User: The target is a MerR family transcriptional regulator from Bacillales, and the binder is a nanobody.
Target sequence: MKGTITINQLARIFDISHHQIRYYEEKGLLFPSYVDKNKYRKYALKEIYQLAQILMLRNLNISINQIKDI
Starting nanobody: DVQLVESGGGLVNPGGSLRLSCAASGRSISTLPMGWFRQAPGKEREFVVAISSGGRTKDAVSLEGRFTISRDNAKNTVYLQINSLRPEDTAVYYCASVKTPLDEVLRFDEDFDYWGQGTLVTVSS

This is the structural model for those sequences.
């Protein structure tokens, strides 16, 4: 539990919509660290770094499949 | 779910123009990126042009700006304007979208979740 944040907190860090985070999860690029008993998706430092990498690579026009291979 | 139905295909002469339509149903497309792809016989499906929910567009450079996407959210429809048609433009044209709202211009097959059945454009040689 310690060091985890919600999807809305994660979205605020990168100034994006939580919908964009869910899109990347649906595409298999990112996964929450766990889902708590109240059904809140929780993200740790590892997932924060993964999302930063995803956003950078997508801005460089790298495909979903290419990102998965990294 | 969103259902996509392309229309407007047909036989056209080289140098002509054609406008394809993609009517969406099941939900509003106002928050969804949309794209056009095409597949010529015996070839892989290739990217043509796409539009973000915010109206930004990107086209395939190899098509030399001959293909223009537009959206009409009130009619829940996107369009593909094709100008200066060439025989090599003969293909089935597909409309595509996603199930999750986002404001990104998408351009790869794997970016999209929903596909229409396509409309055939034949350019006489």
Numbers run sequentially along each chain. All structures here are computed, and binding is judged from those models and how well their interfaces score, not measured. Start with R107T, F108L and D111Y, all in CDR3. In the parent, R107 packs on the target's N61, F108 covers N61, I62 and S63, and D111 pairs its charge with R58 and makes a backbone H-bond to Y23. Does this mutant bind the target more tightly than the parent does?

Expert: No, far less tightly, by prediction. The model no longer settles on a way for the binder to dock, so the new side chains have no contacts to report. One likely factor is D111Y, which removes the negative charge facing the target's R58, but the three swaps can't be separated. The parent stays as it was.

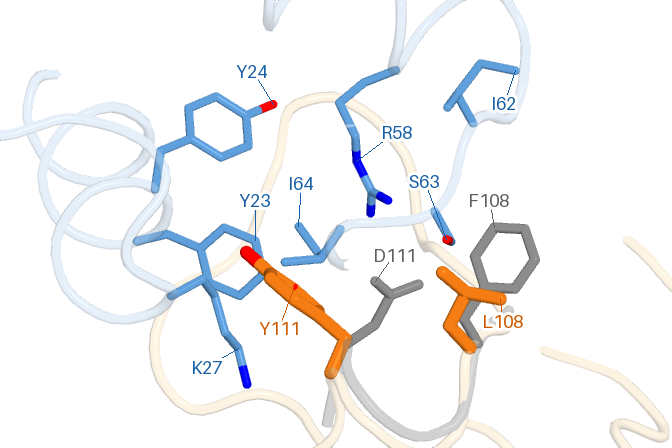
Close-up of F108L and D111Y laid onto the parent's pose, old side chains gray, new ones orange, and target residues, including Y23, R58 and I62, blue. These views use one predicted model apiece and draw its polar contacts as dashes; a bond that most other predictions lack is treated as absent in the text.

User: Now D103E alone, in CDR3. D103 has no steady contact with the target. Assuming this mutant were built, would it beat the parent?

Expert: Most likely, yes, according to the prediction. E103 itself only grazes the target's Q20. Around it, the binder's L102 now packs on Q20 and E104 on R58, while T100 trades an H-bond with E26 for one with H19. Perhaps the longer acidic side chain suits this spot better, though its own contacts are too slight to explain the gain. D103E is carried forward.

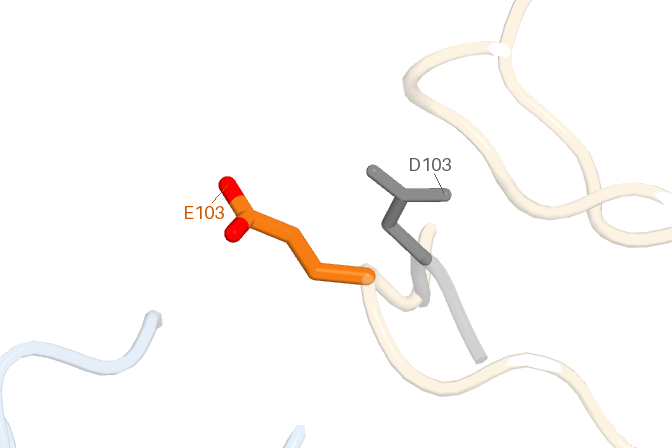
Close-up of D103E, with no target residue near enough to be drawn.

User: On that new parent, take G54N and K58H in CDR2 with L102T and E110D in CDR3. G54 touches nothing steadily and K58 just brushes the target's N61. L102 packs on Q20 and Y23. E110 H-bonds to S63, N65 and the backbone of I64 and N65, packs on I64 and N65, and makes a backbone H-bond to K27. How do these swaps change affinity for the target?

Expert: Together they probably raise it. N54 and H58 have no steady contact, and T102 keeps only Y23. D110 holds nearly all of E110's bonds, missing just the one to I64's backbone. Elsewhere, the binder's K99 now packs on the target's E26. A plausible reading is that D110 works because it keeps the acid, but no single swap can be credited. All four join the parent.

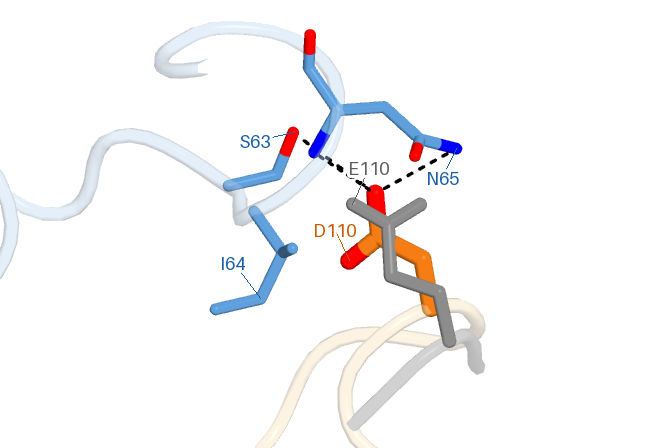
Close-up of E110D beside the target's S63, I64 and N65.

User: Next, K99L, L106R, R107I and F108E, all in CDR3. K99 forms a salt bridge with the target's E26, L106 packs on Y23, R107 grazes N61, and F108 covers N61, I62 and S63. Does this mutant bind more tightly than the parent?

Expert: No, the prediction is for much weaker binding, with no dependable placement on the target. K99L probably hurts by removing the positive charge that pairs with the target's E26, though any of the others may contribute. The parent is unchanged.

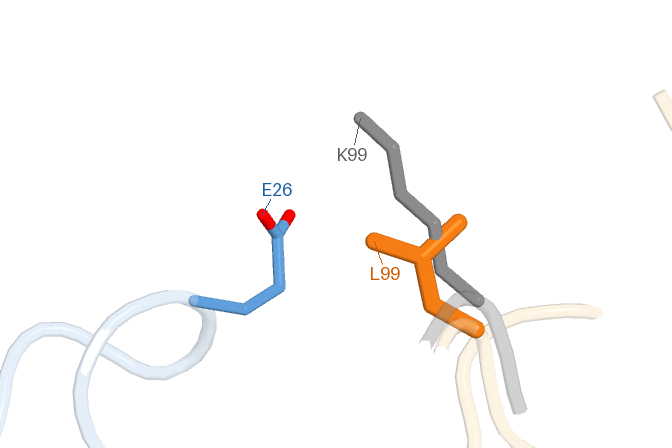
Close-up of K99L laid onto the parent's pose, near the target's E26.

User: Then T100V, T102K, L106T and F112L in CDR3. T100 packs on the target's R22, Y23 and E26, T102 and L106 both pack on Y23, and F112 lightly touches K27. If it were built, would this mutant beat the parent?

Expert: Probably not; it is expected to fall far short, and the model can't place it with any certainty. L106T may matter, since it swaps a greasy side chain on the target's aromatic Y23 for a small polar one. The four changes remain tangled, and none is kept.

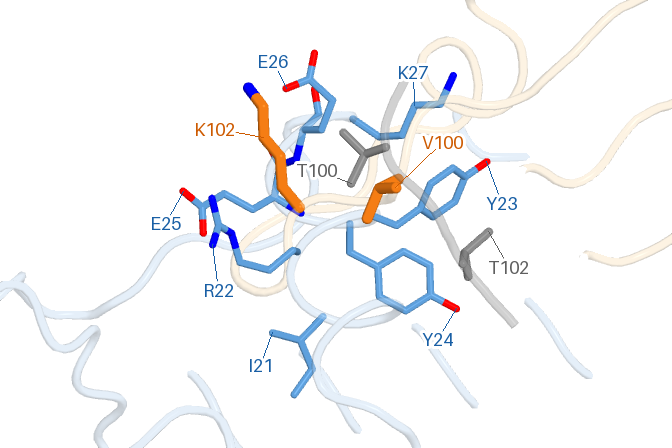
Close-up of T100V and T102K laid onto the parent's pose, near target residues including R22, Y23 and E26.

User: What about T100V, F108T, D111H and F112D? T100 and F108 have the contacts already described, F112 lightly touches the target's K27, and D111 has its salt bridge with R58 plus backbone H-bonds to Y23 and K27. How does affinity change?

Expert: It probably drops a long way, and again the docking is unresolved. D111H gives up a dependable negative charge opposite the target's R58, a likely part of the problem, as with D111Y. The parent stands.

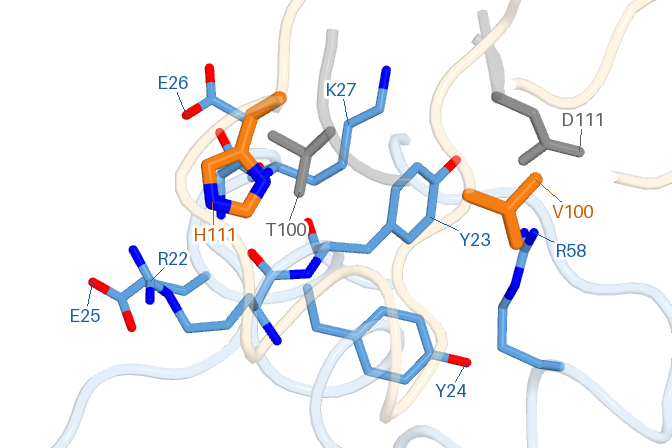
Close-up of D111H and T100V laid onto the parent's pose, near target residues including Y23, E26 and R58.

User: Try T100E, T102S and F108T. T100 packs on the target's R22, Y23 and E26, T102 on Y23, and F108 on N61, I62 and S63. Does this mutant bind more tightly than the parent?

Expert: No, the prediction has it binding about as tightly. E100 gains a salt bridge with the target's R22 but sits close to the like-charged E26, S102 adds an H-bond to Q20, and T108 touches nothing steadily. The binder's E103 also loses an H-bond to S17. New polar contacts may offset the lost ones. With no clear gain, the parent remains.

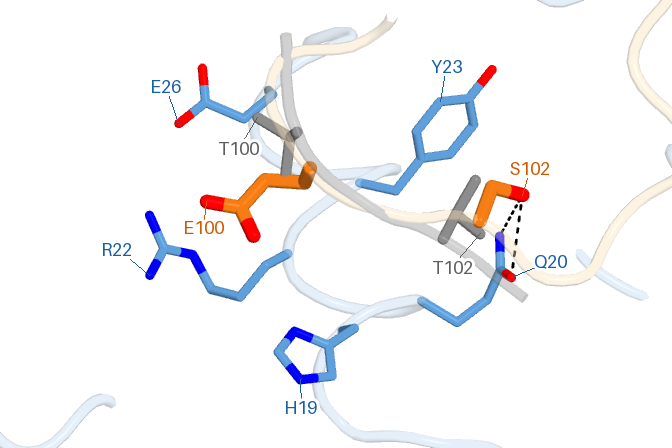
Close-up of T100E and T102S beside the target's H19, Q20, R22, Y23 and E26.

User: Now E103V, F108H and F112D. E103 H-bonds to the target's S17, F108 covers N61, I62 and S63, and F112 brushes K27. Assuming it were built, would this mutant beat the parent?

Expert: Probably not; it is predicted to come out far behind, without a trustworthy pose. V103 can't replace E103's H-bond to S17, yet the previous mutant lost that bond and held even. The contacts therefore don't explain the size of the drop, and the parent is kept.

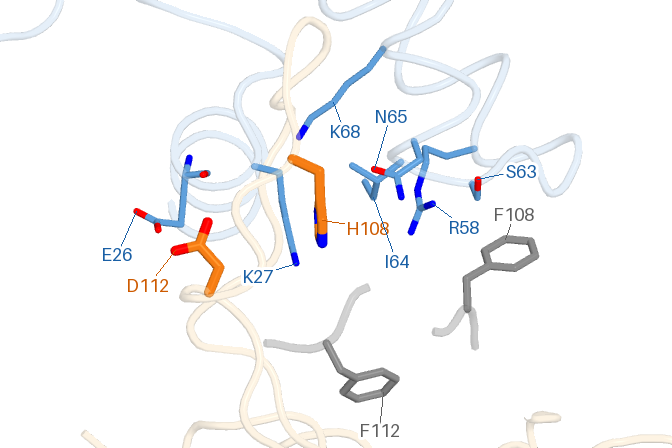
Close-up of F108H and F112D laid onto the parent's pose, near target residues including K27, S63 and N65.

User: Consider E103D, E104Q, L106T and D110M. E103 H-bonds to the target's S17, E104 H-bonds to Y24 and pairs with R58, L106 packs on Y23, and D110 H-bonds to S63 and N65. How do they change affinity?

Expert: They probably lower it sharply, and the binder's position becomes uncertain. E104Q keeps a polar group but drops the negative charge facing the target's R58, a reasonable suspect among four. Nothing carries forward.

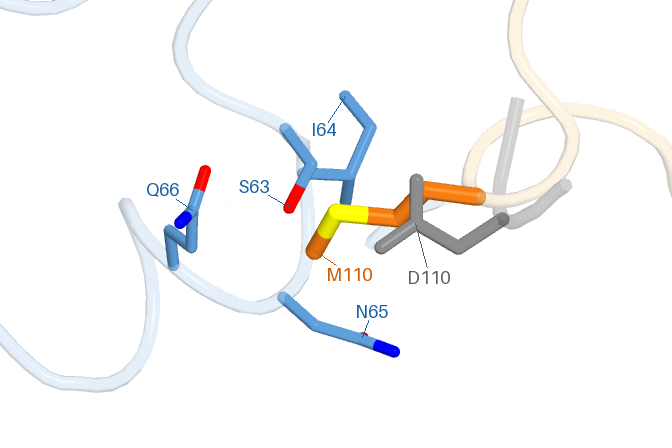
Close-up of D110M laid onto the parent's pose, near the target's S63, I64, N65 and Q66.

User: And R107E, D110Y and D113S? R107 grazes the target's N61, D110 bonds to S63 and N65, and D113 forms a salt bridge with K27. Does this mutant bind more tightly than the parent?

Expert: No, far less tightly, as modelled, and no reliable complex emerges. D113S abandons the charge pairing with the target's K27, which may contribute. The parent is still the one to build on.

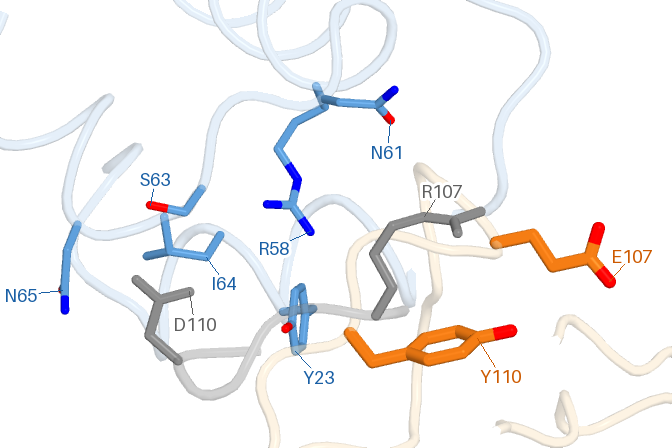
Close-up of D110Y and R107E laid onto the parent's pose, near target residues including N61, S63 and N65.

User: Take P101A, E103L, R107F and D110K. P101 grazes the target's H19 and Y23, R107 grazes N61, E103 H-bonds to S17, and D110 to S63 and N65. Would this mutant, if built, beat the parent?

Expert: Probably not; the prediction puts it well behind, with the interface left undefined. D110K reverses the charge at a position close to the target's K27, so repulsion is a possible cause. The parent does not change.

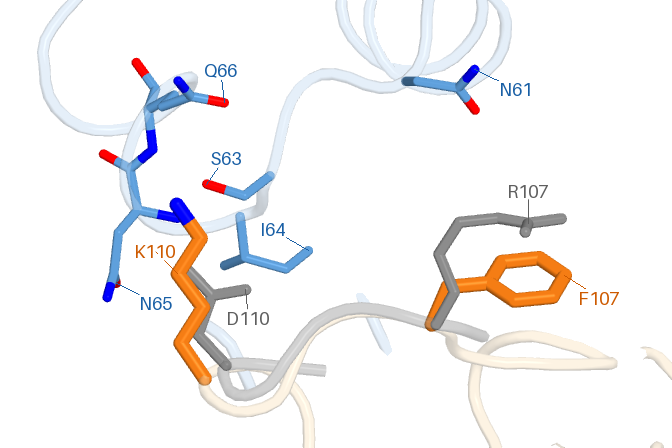
Close-up of D110K and R107F laid onto the parent's pose, near target residues including N61, S63 and N65.

User: Next, T100A, L106D, D111F and F112Y. T100 packs on the target's R22, Y23 and E26, L106 on Y23, D111 pairs with R58, and F112 just reaches K27. How does affinity change?

Expert: It probably falls steeply, with no settled binding mode. L106D puts a charge where a greasy side chain met the target's Y23, a likely handicap, though not an isolated one. The parent is retained.

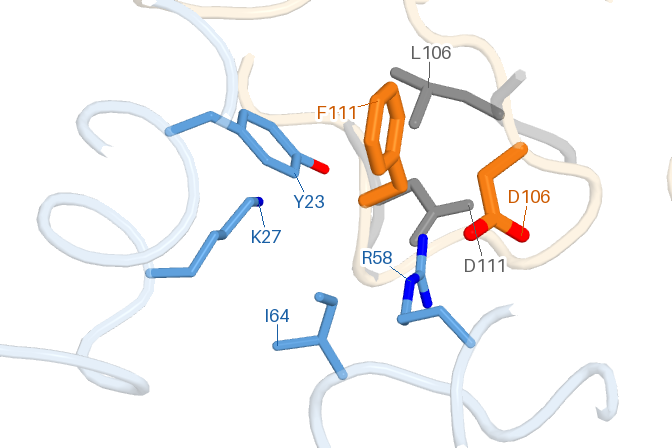
Close-up of D111F and L106D laid onto the parent's pose, near the target's Y23, K27, R58 and I64.

User: Now R107F by itself. R107 only grazes the target's N61. Does the swap make a tighter binder than the parent?

Expert: No, a much weaker one, by prediction, and the docking can't be pinned down. Being alone, this swap accounts for the whole drop. F107 lacks arginine's positive charge, but so slight a contact with N61 doesn't explain so large an effect. R107 stays.

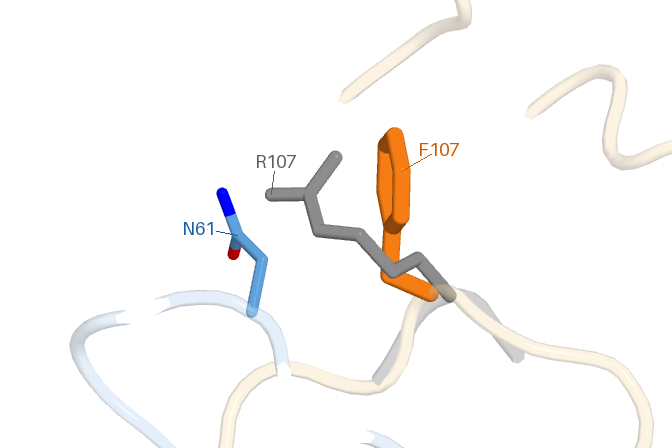
Close-up of R107F laid onto the parent's pose, near the target's N61.

User: Another single swap: F108Y. F108 packs on the target's N61, I62 and S63. If built, would it beat the parent?

Expert: Probably not; it is predicted to fall short, though the model still places it. Y108 gains an H-bond to the backbone of N61 and keeps packing on N61 and S63, but loses I62. Losing that greasy contact may outweigh the new bond. F108 stays.

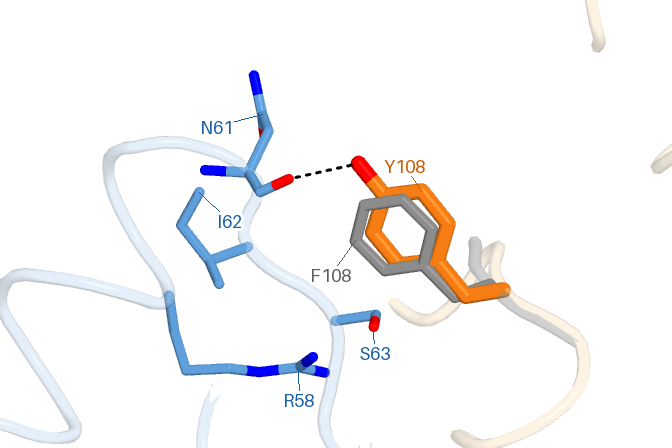
Close-up of F108Y beside the target's R58, N61, I62 and S63.

User: Then T100R, E103H and F108N. T100 packs on the target's R22, Y23 and E26, E103 H-bonds to S17, and F108 covers N61, I62 and S63. What happens to affinity?

Expert: It probably falls heavily. R100 now sits near the like-charged R22 and no longer reaches Y23 or E26, H103 merely skims S17, and N108 keeps only S63. Repulsion between the two arginines is a likely part of it. The parent holds.

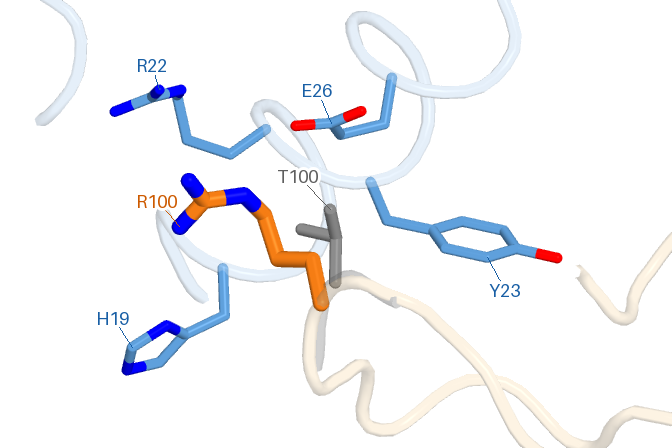
Close-up of T100R beside the target's H19, R22, Y23 and E26.

User: Take V98A, F108H and F112Y. V98 grazes the target's Y23, F108 packs on N61, I62 and S63, and F112 grazes K27. Does this mutant bind more tightly than the parent?

Expert: Yes, more tightly, by prediction. H108 keeps all three of F108's contacts and adds H-bonds to N61's side chain and backbone. A98 and Y112 still only graze Y23 and K27, while the binder's R107 packs more firmly on N61. H108's mix of ring and polar groups probably suits N61, but the swaps aren't separated. All three are carried forward.

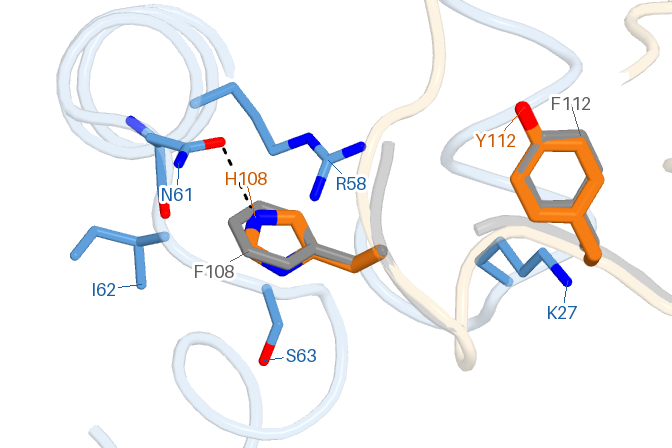
Close-up of F108H and F112Y beside the target's K27, R58, N61, I62 and S63.

User: Which design is the overall best?

Expert: This last one. It carries G54N, K58H, V98A, L102T, D103E, F108H, E110D and F112Y, and is predicted to bind far better than the start.
Final nanobody: DVQLVESGGGLVNPGGSLRLSCAASGRSISTLPMGWFRQAPGKEREFVVAISSNGRTHDAVSLEGRFTISRDNAKNTVYLQINSLRPEDTAVYYCASAKTPTEEVLRHDDDYDYWGQGTLVTVSS

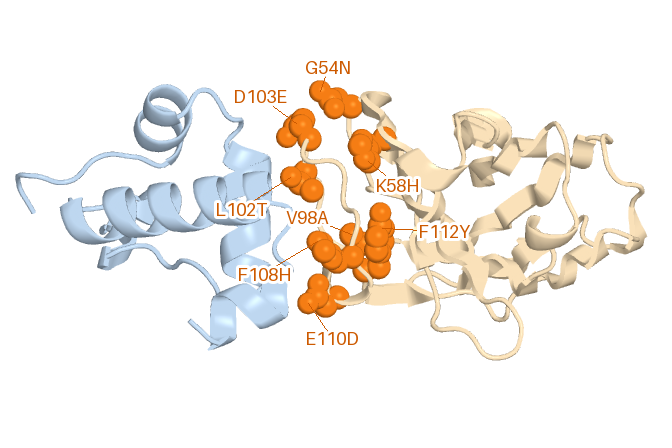
The whole final complex, target pale blue and binder pale orange, with the side chains that differ from the start as orange spheres.

User: So what does this target want from a binder?

Expert: The predictions favor a CDR3 that matches charges along the target's helices and fits closely against its N61–S63 loop.

Acids carry much of the interface. In the final model, E104 and D111 pair with the target's R58, D113 pairs with K27, and D110 H-bonds to S63 and N65. Every mutant that removes one of these acids is predicted to do far worse, though always alongside other swaps. At 110, aspartate does well in place of glutamate. At 103, glutamate beats aspartate in a clean single-swap comparison.

Positive charge belongs at K99, opposite the target's E26, and at R107, beside N61. R107F alone is enough to ruin the prediction; the case for K99 rests on one combined mutant.

Against the target's Y23, L106 is best left greasy: arginine, threonine and aspartate all appear in failing combinations. Position 102 tolerates small polar residues, threonine or serine. At 100, threonine is the safe choice: glutamate holds even in company, while arginine, valine and alanine appear only in much weaker mutants.

Position 108 favors a side chain that covers the loop and can also bond to N61. Histidine does both in the best design, though it also appears in a failed combination. Tyrosine alone is worse, and threonine holds even only alongside other changes.

What to avoid, then, is stripping acids that face R58 or K27, placing positive charge near R22, and replacing R107. Where swaps came together, these lessons remain likely rather than settled, and whether any of these designs really binds is unknown.